# Nanobody variants against a UPF0033 domain

The target was a UPF0033 domain-containing protein from Pseudomonadota, possibly one domain of a longer chain.

Target sequence: MDLEIDVVGLRCPLPVLKLKKRIEPLRPGSTIRLQTSDPTTLKDVPAYCRLAGHQVVSMQSIDPPYEFIIRMAD

The site ran from a loop carrying Cys12 and Pro13 into a helix bearing hydrophobic Leu14, Val16 and Leu17 alongside charged Lys18, Lys20 and Glu24. Another helix contributed Tyr48, Leu51 and Ala52.

The binder was a 116-residue nanobody, numbered here sequentially rather than by an antibody scheme.

Starting design: QLQLVESGGGLVQAGGSMRLSCAASGSISGYYMGWHRQAPGKQRELVAAILGGSAGYDDSVKGRFTISRDNTKNTVYLQMNSLKVEDTAVYYCARDSGSKYDKQYWGQGTQVTVSS

Modelled complex:
């Protein structure tokens, strides 16, 4: 994992905005582990990734903290 | 080209309140609108953000700051209560679509100084 981001306790839209900011300096194809607790992130994180061209490789959505494994676009 | 103009900053005593405004020259509807701050020698940090009716806050300001918006005036507000010396920073308004293909827009910043 090239970066781990913990945004447990933050409400939408902060998790997506912090993800976007934290990945700005990373090289293309970098992998991120993102942990959230706001159930809105189950919709919003994948939506952001689709817009940004990133891939949600896996998603744990059963119990908070939710976990997203993301691969950045090339 | 969208312009964002912050206002309402100044000097305030610790424990005091202040309201910041961010006037946009175009629509803010459907965008992430956020307040960031940068203290001397520190990275700019996201403090609060709003999308639709959903607002989120950094842990350092929860319960003290409130972000709101008026889409008919294309204006975003930050109500800051129970101010601490640690809140001293230049506060910037930003508009963001969430897309890497779209430009993020920033205001010029407004100084907030909290004296003890």
């Amino acid at each position: 994992m090239d970066l781990e981001i913990d945004v447990v306790g933050l409400r939408c839209p902060l998790p997506v905005l912090k993800l976007k900011k934290r990945i700005e300096p990373l090289r293309p194809g970098s992998t991120i582990r993102l942990q959230t607790s706001d159930p809105t992130t189950l919709k919003d994180v994948p939506a952001y990734c689709r817009l940004a061209g990133h891939q949600v490789v896996s998603m744990q959505s059963i119990d908070p903290p939710y976990e997203f494994i993301i691969r950045m676009a090339d | 080209q969208l312009q964002l103009v912050e206002s309402g900053g100044g000097l305030v005593q610790a424990g005091g309140s202040m309201r910041l405004s961010c006037a946009a020259s175009g629509s803010i509807s459907g965008y992430y609108m956020g307040w960031h701050r940068q203290a001397p020698g520190k990275q700019r940090e996201l403090v609060a953000a709003i999308l639709g009716g959903s607002a989120g806050y950094d842990d350092s300001v929860k319960g003290r700051f409130t972000i709101s918006r008026d889409n008919t005036k294309n204006t975003v507000y930050l109500q800051m209560n129970s101010l601490k010396v640690e809140d001293t920073a230049v506060y910037y308004c930003a508009r963001d679509s969430g897309s890497k293909y779209d430009k993020q827009y920033w205001g010029q910043g407004t100084q907030v100084t909290v004296s003890s």

All structures and binding effects described here were computed, and none was measured.

## CDR2 and CDR3 on either side of the site

As far as predicted binding went, p.Leu51His in CDR2 was beneficial. The binder's Leu51 had rested against target Pro13, and histidine did the same. A flat ring may suit the face of a proline while tolerating solvent better, though the unchanged contact did not establish that. The swap was carried forward.

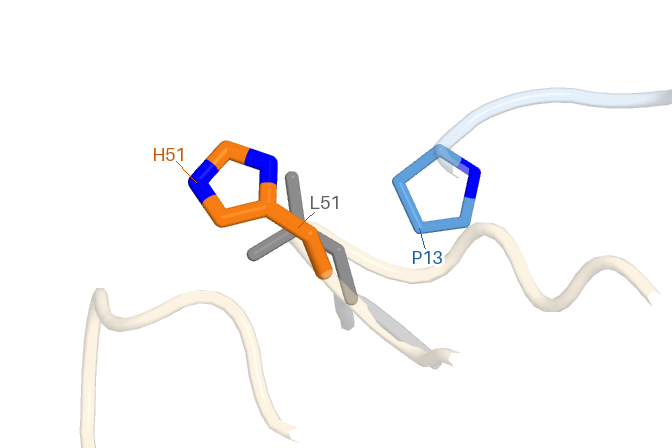
The p.Leu51His swap beside target Pro13, with the old side chain gray, the new one orange and the target's residues blue. Only one of the repeated predictions is pictured each time, with dashes for its possible hydrogen bonds; the text counts only contacts that most of the models share.

The p.Gln104Asp variant's modelled grip was looser than that of the best design so far. In CDR3, Gln104 had made no consistent contact, whereas aspartate formed a salt bridge with target Lys20, and binder Asp96 picked up packing against target Leu17. However, the new carboxylate also lay near target Glu24, and in this setting repulsion may have outweighed the gains. Glutamine stayed.

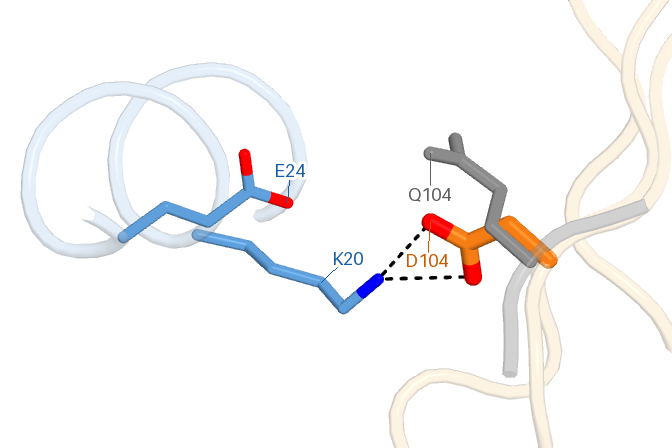
The p.Gln104Asp swap with target Lys20 and Glu24.

Modelled next was p.Ala55Gly + p.Tyr57Phe + p.Asp58Ala, and it appeared to impair binding severely. In the best design so far, these CDR2 residues only grazed the target: Ala55 at Arg11 through Pro13, Tyr57 at Leu10 and Leu14, and Asp58 at Leu14 and Lys18. The variant could not be placed reliably and was dropped. Added flexibility or lost charge might have been responsible, but the swaps could not be disentangled.

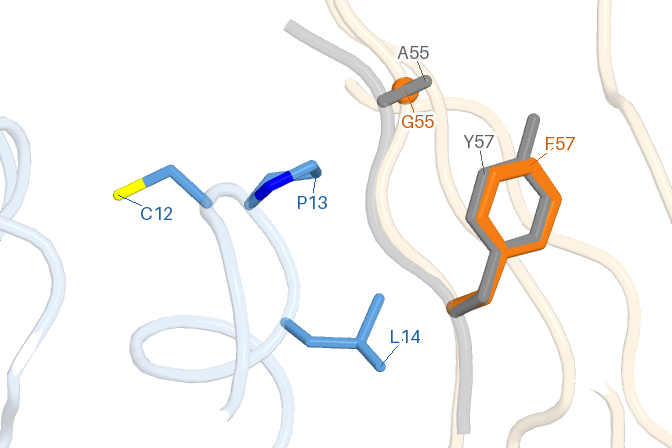
The p.Ala55Gly and p.Tyr57Phe swaps, laid onto the earlier design's pose, with target Cys12, Pro13 and Leu14.

## CDR1 and CDR3 against the helices

For predicted binding, p.Tyr32Phe was highly detrimental. Tyr32 in CDR1 had lain across target Pro13, Val16 and Leu17, and with phenylalanine no convincing complex emerged. Only a hydroxyl had been removed, and those packing contacts did not explain why it mattered so much.

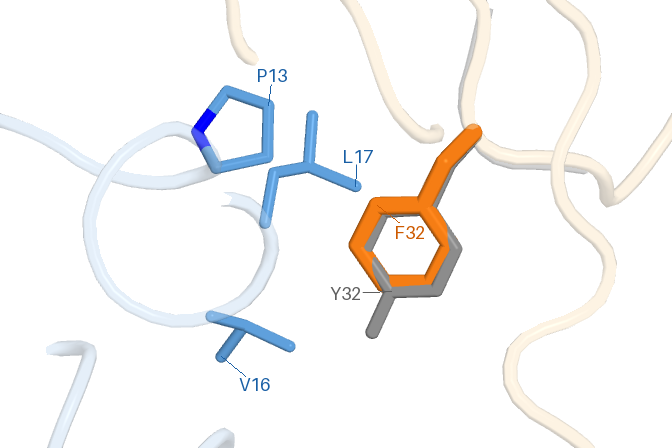
The p.Tyr32Phe swap with target Pro13, Val16 and Leu17.

The p.Gly98Ser variant's computed hold on the target was looser than before. Gly98 in CDR3 had skimmed target Lys20, Tyr48, Leu51 and Ala52, while serine brushed only Leu51. Binder Asp96 gained packing against target Leu17, and binder Ser97 a hydrogen bond to target Lys20, but these did not compensate. A small polar group may have been a poor match for this largely hydrophobic patch.

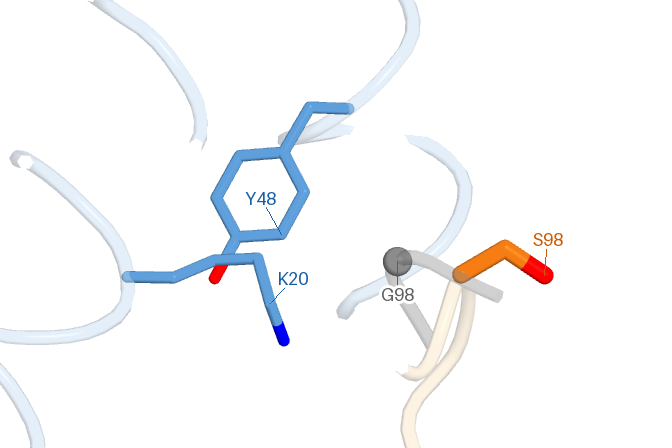
The p.Gly98Ser swap with target Lys20 and Tyr48.

When p.Lys100Ser was modelled, it appeared to weaken binding greatly. Lys100 in CDR3 had made only glancing contact with target Ala52 and Ala73, yet the serine variant had no dependable binding mode. Such light contacts did not account for so large a loss.

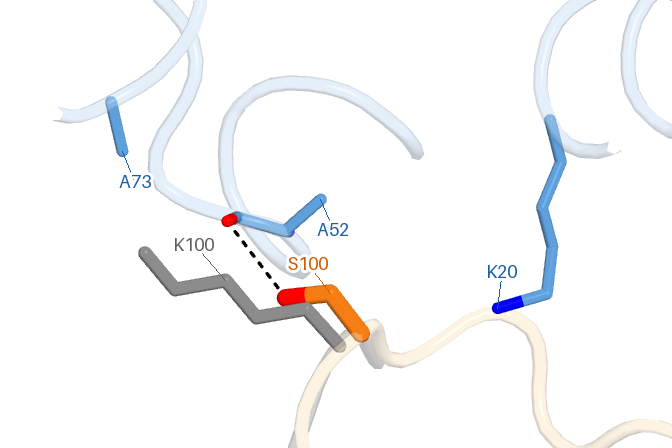
The p.Lys100Ser swap with target Lys20, Ala52 and Ala73.

## CDR2 around the cysteine loop, with parts of CDR3

In terms of predicted binding, p.Asp58Phe was strongly detrimental. Binder Asp58 had formed a salt bridge with target Lys18 in the starting design, and still lay near Lys18 and Leu14 in the best design so far. Phenylalanine left the complex poorly defined, plausibly because it put a bulky, uncharged ring beside the lysine.

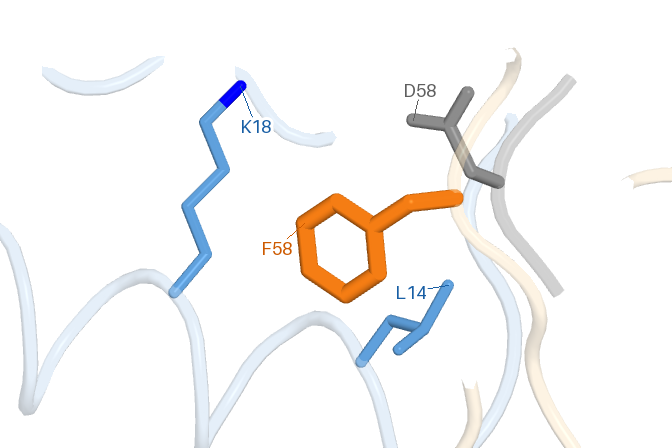
The p.Asp58Phe swap with target Leu14 and Lys18.

The p.Ser54Gly + p.Gly98Val + p.Lys100Ser variant's expected grip was far looser. Binder Ser54 had leaned on target Cys12, while the two CDR3 residues had lightly touched the region around target Ala52. No trustworthy placement remained. Since p.Lys100Ser had been very damaging alone, this said little about valine at position 98.

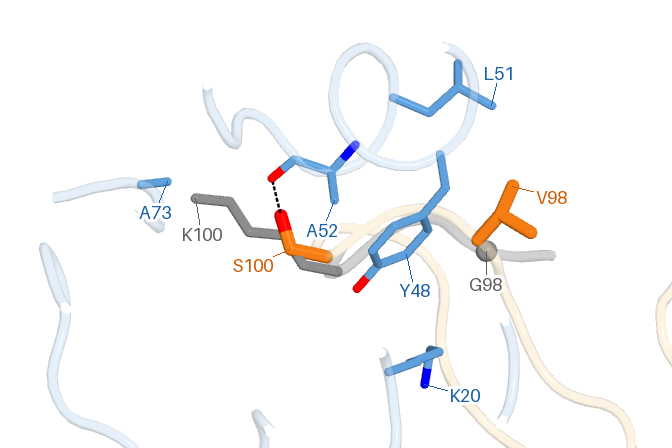
The p.Gly98Val and p.Lys100Ser swaps with target Lys20, Tyr48, Leu51, Ala52 and Ala73.

The next model carried p.Gly56Asp + p.Tyr57Phe + p.Asp96Lys, which appeared to impair binding badly. Binder Gly56 and Tyr57 had skirted the target from Leu10 to Leu14, and Asp96 had formed a salt bridge with target Lys20. The variant gave no reliable structure to inspect. Setting lysine against lysine was an obvious suspect, although aspartate at position 56 could also have crowded the target loop.

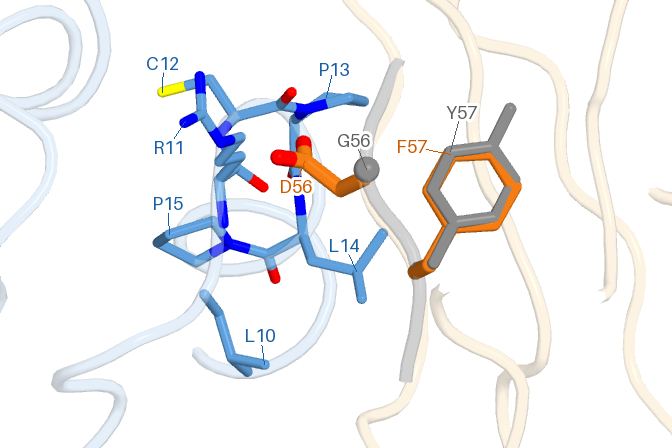
The p.Gly56Asp and p.Tyr57Phe swaps, laid onto the earlier design's pose, with target Leu10 through Pro15.

As far as computed binding went, p.Ala55Val was detrimental. Alanine and valine both brushed target Arg11, Cys12 and Pro13, so the added bulk bought no new packing. A branched side chain may have sat awkwardly so near the loop.

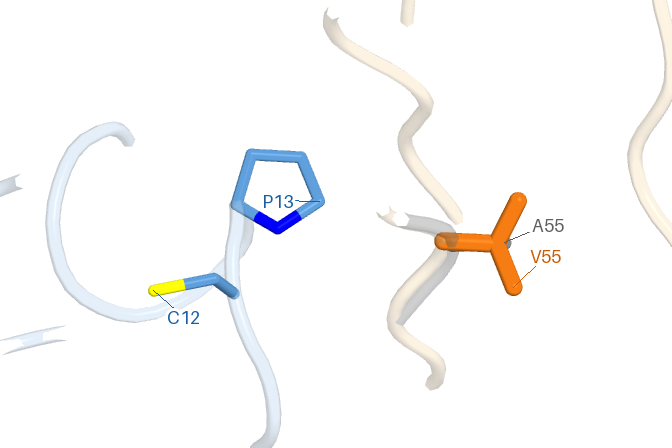
The p.Ala55Val swap with target Cys12 and Pro13.

The p.Ser54Gly variant's predicted grip was much looser than before. The swap removed the side chain of a residue that had nestled against target Cys12, and the binder's position became uncertain. Lost packing, a more mobile CDR2, or both could explain this.

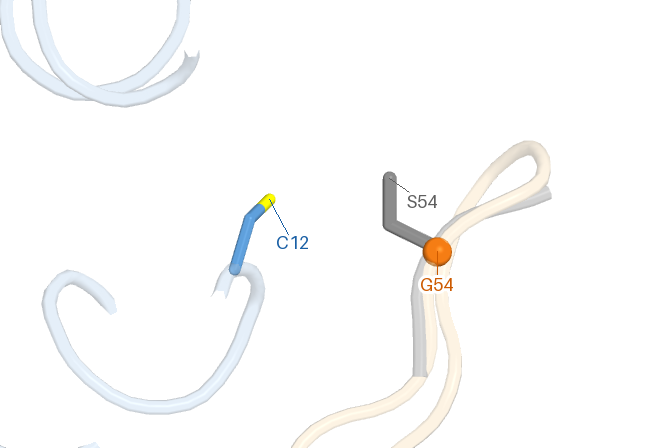
The p.Ser54Gly swap with target Cys12.

Modelling p.Asp58Met suggested that it sharply impaired binding. Aspartate's light contacts with target Leu14 and Lys18 gave way to a complex that could not be resolved with confidence. Because flexible methionine fared badly as well as phenylalanine, lost charge seemed a likelier cause than ring shape. The best design so far still carried p.Leu51His alone.

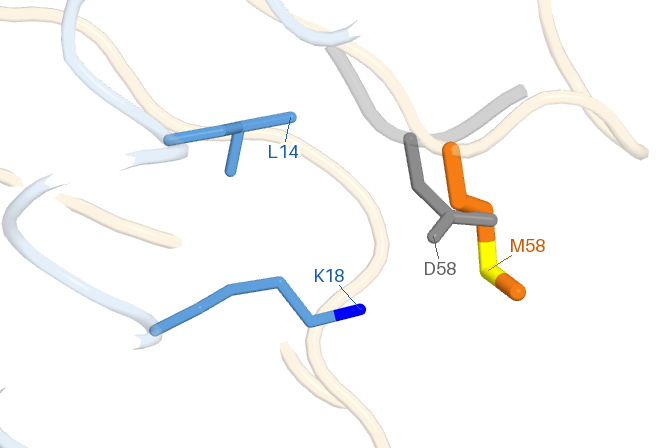
The p.Asp58Met swap with target Leu14 and Lys18.

For predicted binding, p.Tyr57Asn was beneficial. Asparagine, like tyrosine, only grazed target Leu10 and Leu14, and the gains appeared among its neighbours. Binder Ala55 formed a backbone-to-backbone hydrogen bond with target Cys12, and binder Asp58 regained its salt bridge with target Lys18. The smaller residue may have let CDR2 settle closer. This swap joined p.Leu51His in the best design so far.

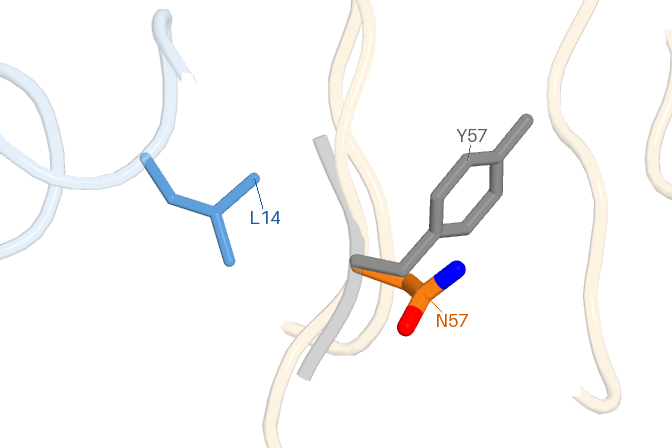
The p.Tyr57Asn swap with target Leu14.

On this new background, the p.Asp58Phe variant's modelled grip was far looser. This time the swap removed an established salt bridge with target Lys18, and again no credible complex formed, strengthening the case for an acid here.

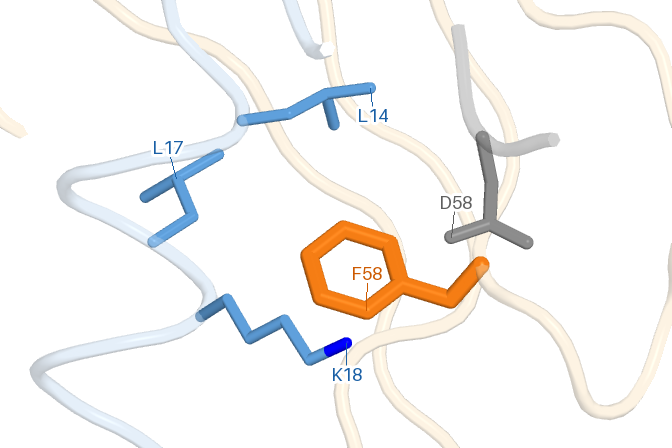
The p.Asp58Phe swap with target Leu14, Leu17 and Lys18.

Also modelled again was p.Ala55Val, and it appeared to impair binding. Alanine's backbone hydrogen bond with target Cys12 was lost, leaving valine in faint contact with target Arg11 through Pro13. Both valine results suggested that this position had little room to spare, and alanine stayed.

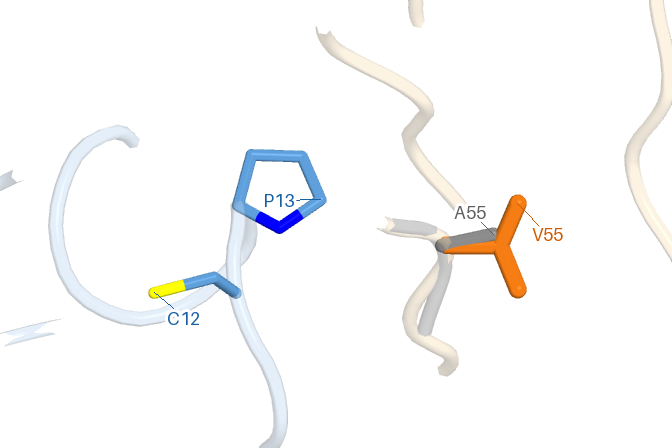
The p.Ala55Val swap beside target Cys12 and Pro13.

## CDR3 around target Lys20 and Tyr48

As far as predicted binding went, p.Asp96Glu + p.Gly98Leu + p.Gln104Asp was beneficial, and all three swaps were kept. Binder Glu96 preserved the salt bridge with target Lys20 and now packed against target Leu17. Leu98 lay against target Val16 and Tyr48, where glycine had offered little. Asp104 added another salt bridge to target Lys20, though still close to target Glu24.

Nearby, the backbone of binder Ser97 hydrogen-bonded to target Lys20, and that of binder Lys100 to the backbone of target Leu51. In exchange, binder Tyr32 lost its packing against target Val16, and Ala55 its hydrogen bond with target Cys12. No single swap could be credited. Since p.Gln104Asp had been unfavourable alone, it may have benefited from its new neighbours or simply been carried by them.

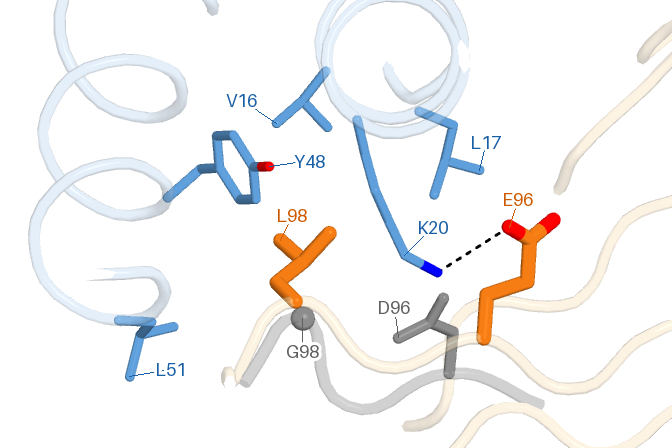
The p.Gly98Leu and p.Asp96Glu swaps with target Val16, Leu17, Lys20, Tyr48 and Leu51.

## The whole interface

The best design overall carried p.Leu51His + p.Tyr57Asn + p.Asp96Glu + p.Gly98Leu + p.Gln104Asp. It was predicted to bind far better than the starting design, with a confidently modelled interface.

Final design: QLQLVESGGGLVQAGGSMRLSCAASGSISGYYMGWHRQAPGKQRELVAAIHGGSAGNDDSVKGRFTISRDNTKNTVYLQMNSLKVEDTAVYYCARESLSKYDKDYWGQGTQVTVSS

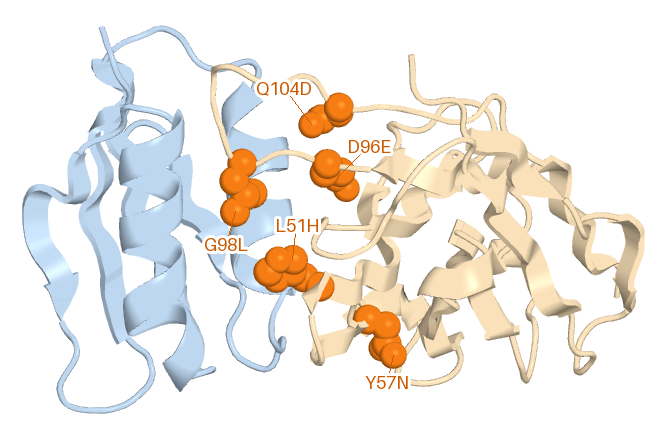
The final complex, with the target pale blue, the binder pale orange and the side chains that differ from the start as orange spheres.

The predictions favoured a binder that covered the target's Pro13, Leu14 and Leu17, here using Tyr32, Leu46, Ala49 and His51. Tyrosine was preferred over phenylalanine at binder position 32, and histidine over leucine at 51. Along the target's Cys12 loop they favoured compact CDR2 residues, namely Ser54, Ala55 and Asn57, followed by Asp58 facing target Lys18. In CDR3 they favoured keeping Lys100 and, as a set, acids at 96 and 104 around target Lys20 with leucine at 98 against target Val16 and Tyr48.

They argued against hydrophobic replacements for binder Asp58, glycine at 54, valine at 55, serine at 98 or 100, and an acid introduced alone at 104. Less certainly, they also disfavoured a positive charge at 96, opposite the target's Lys20.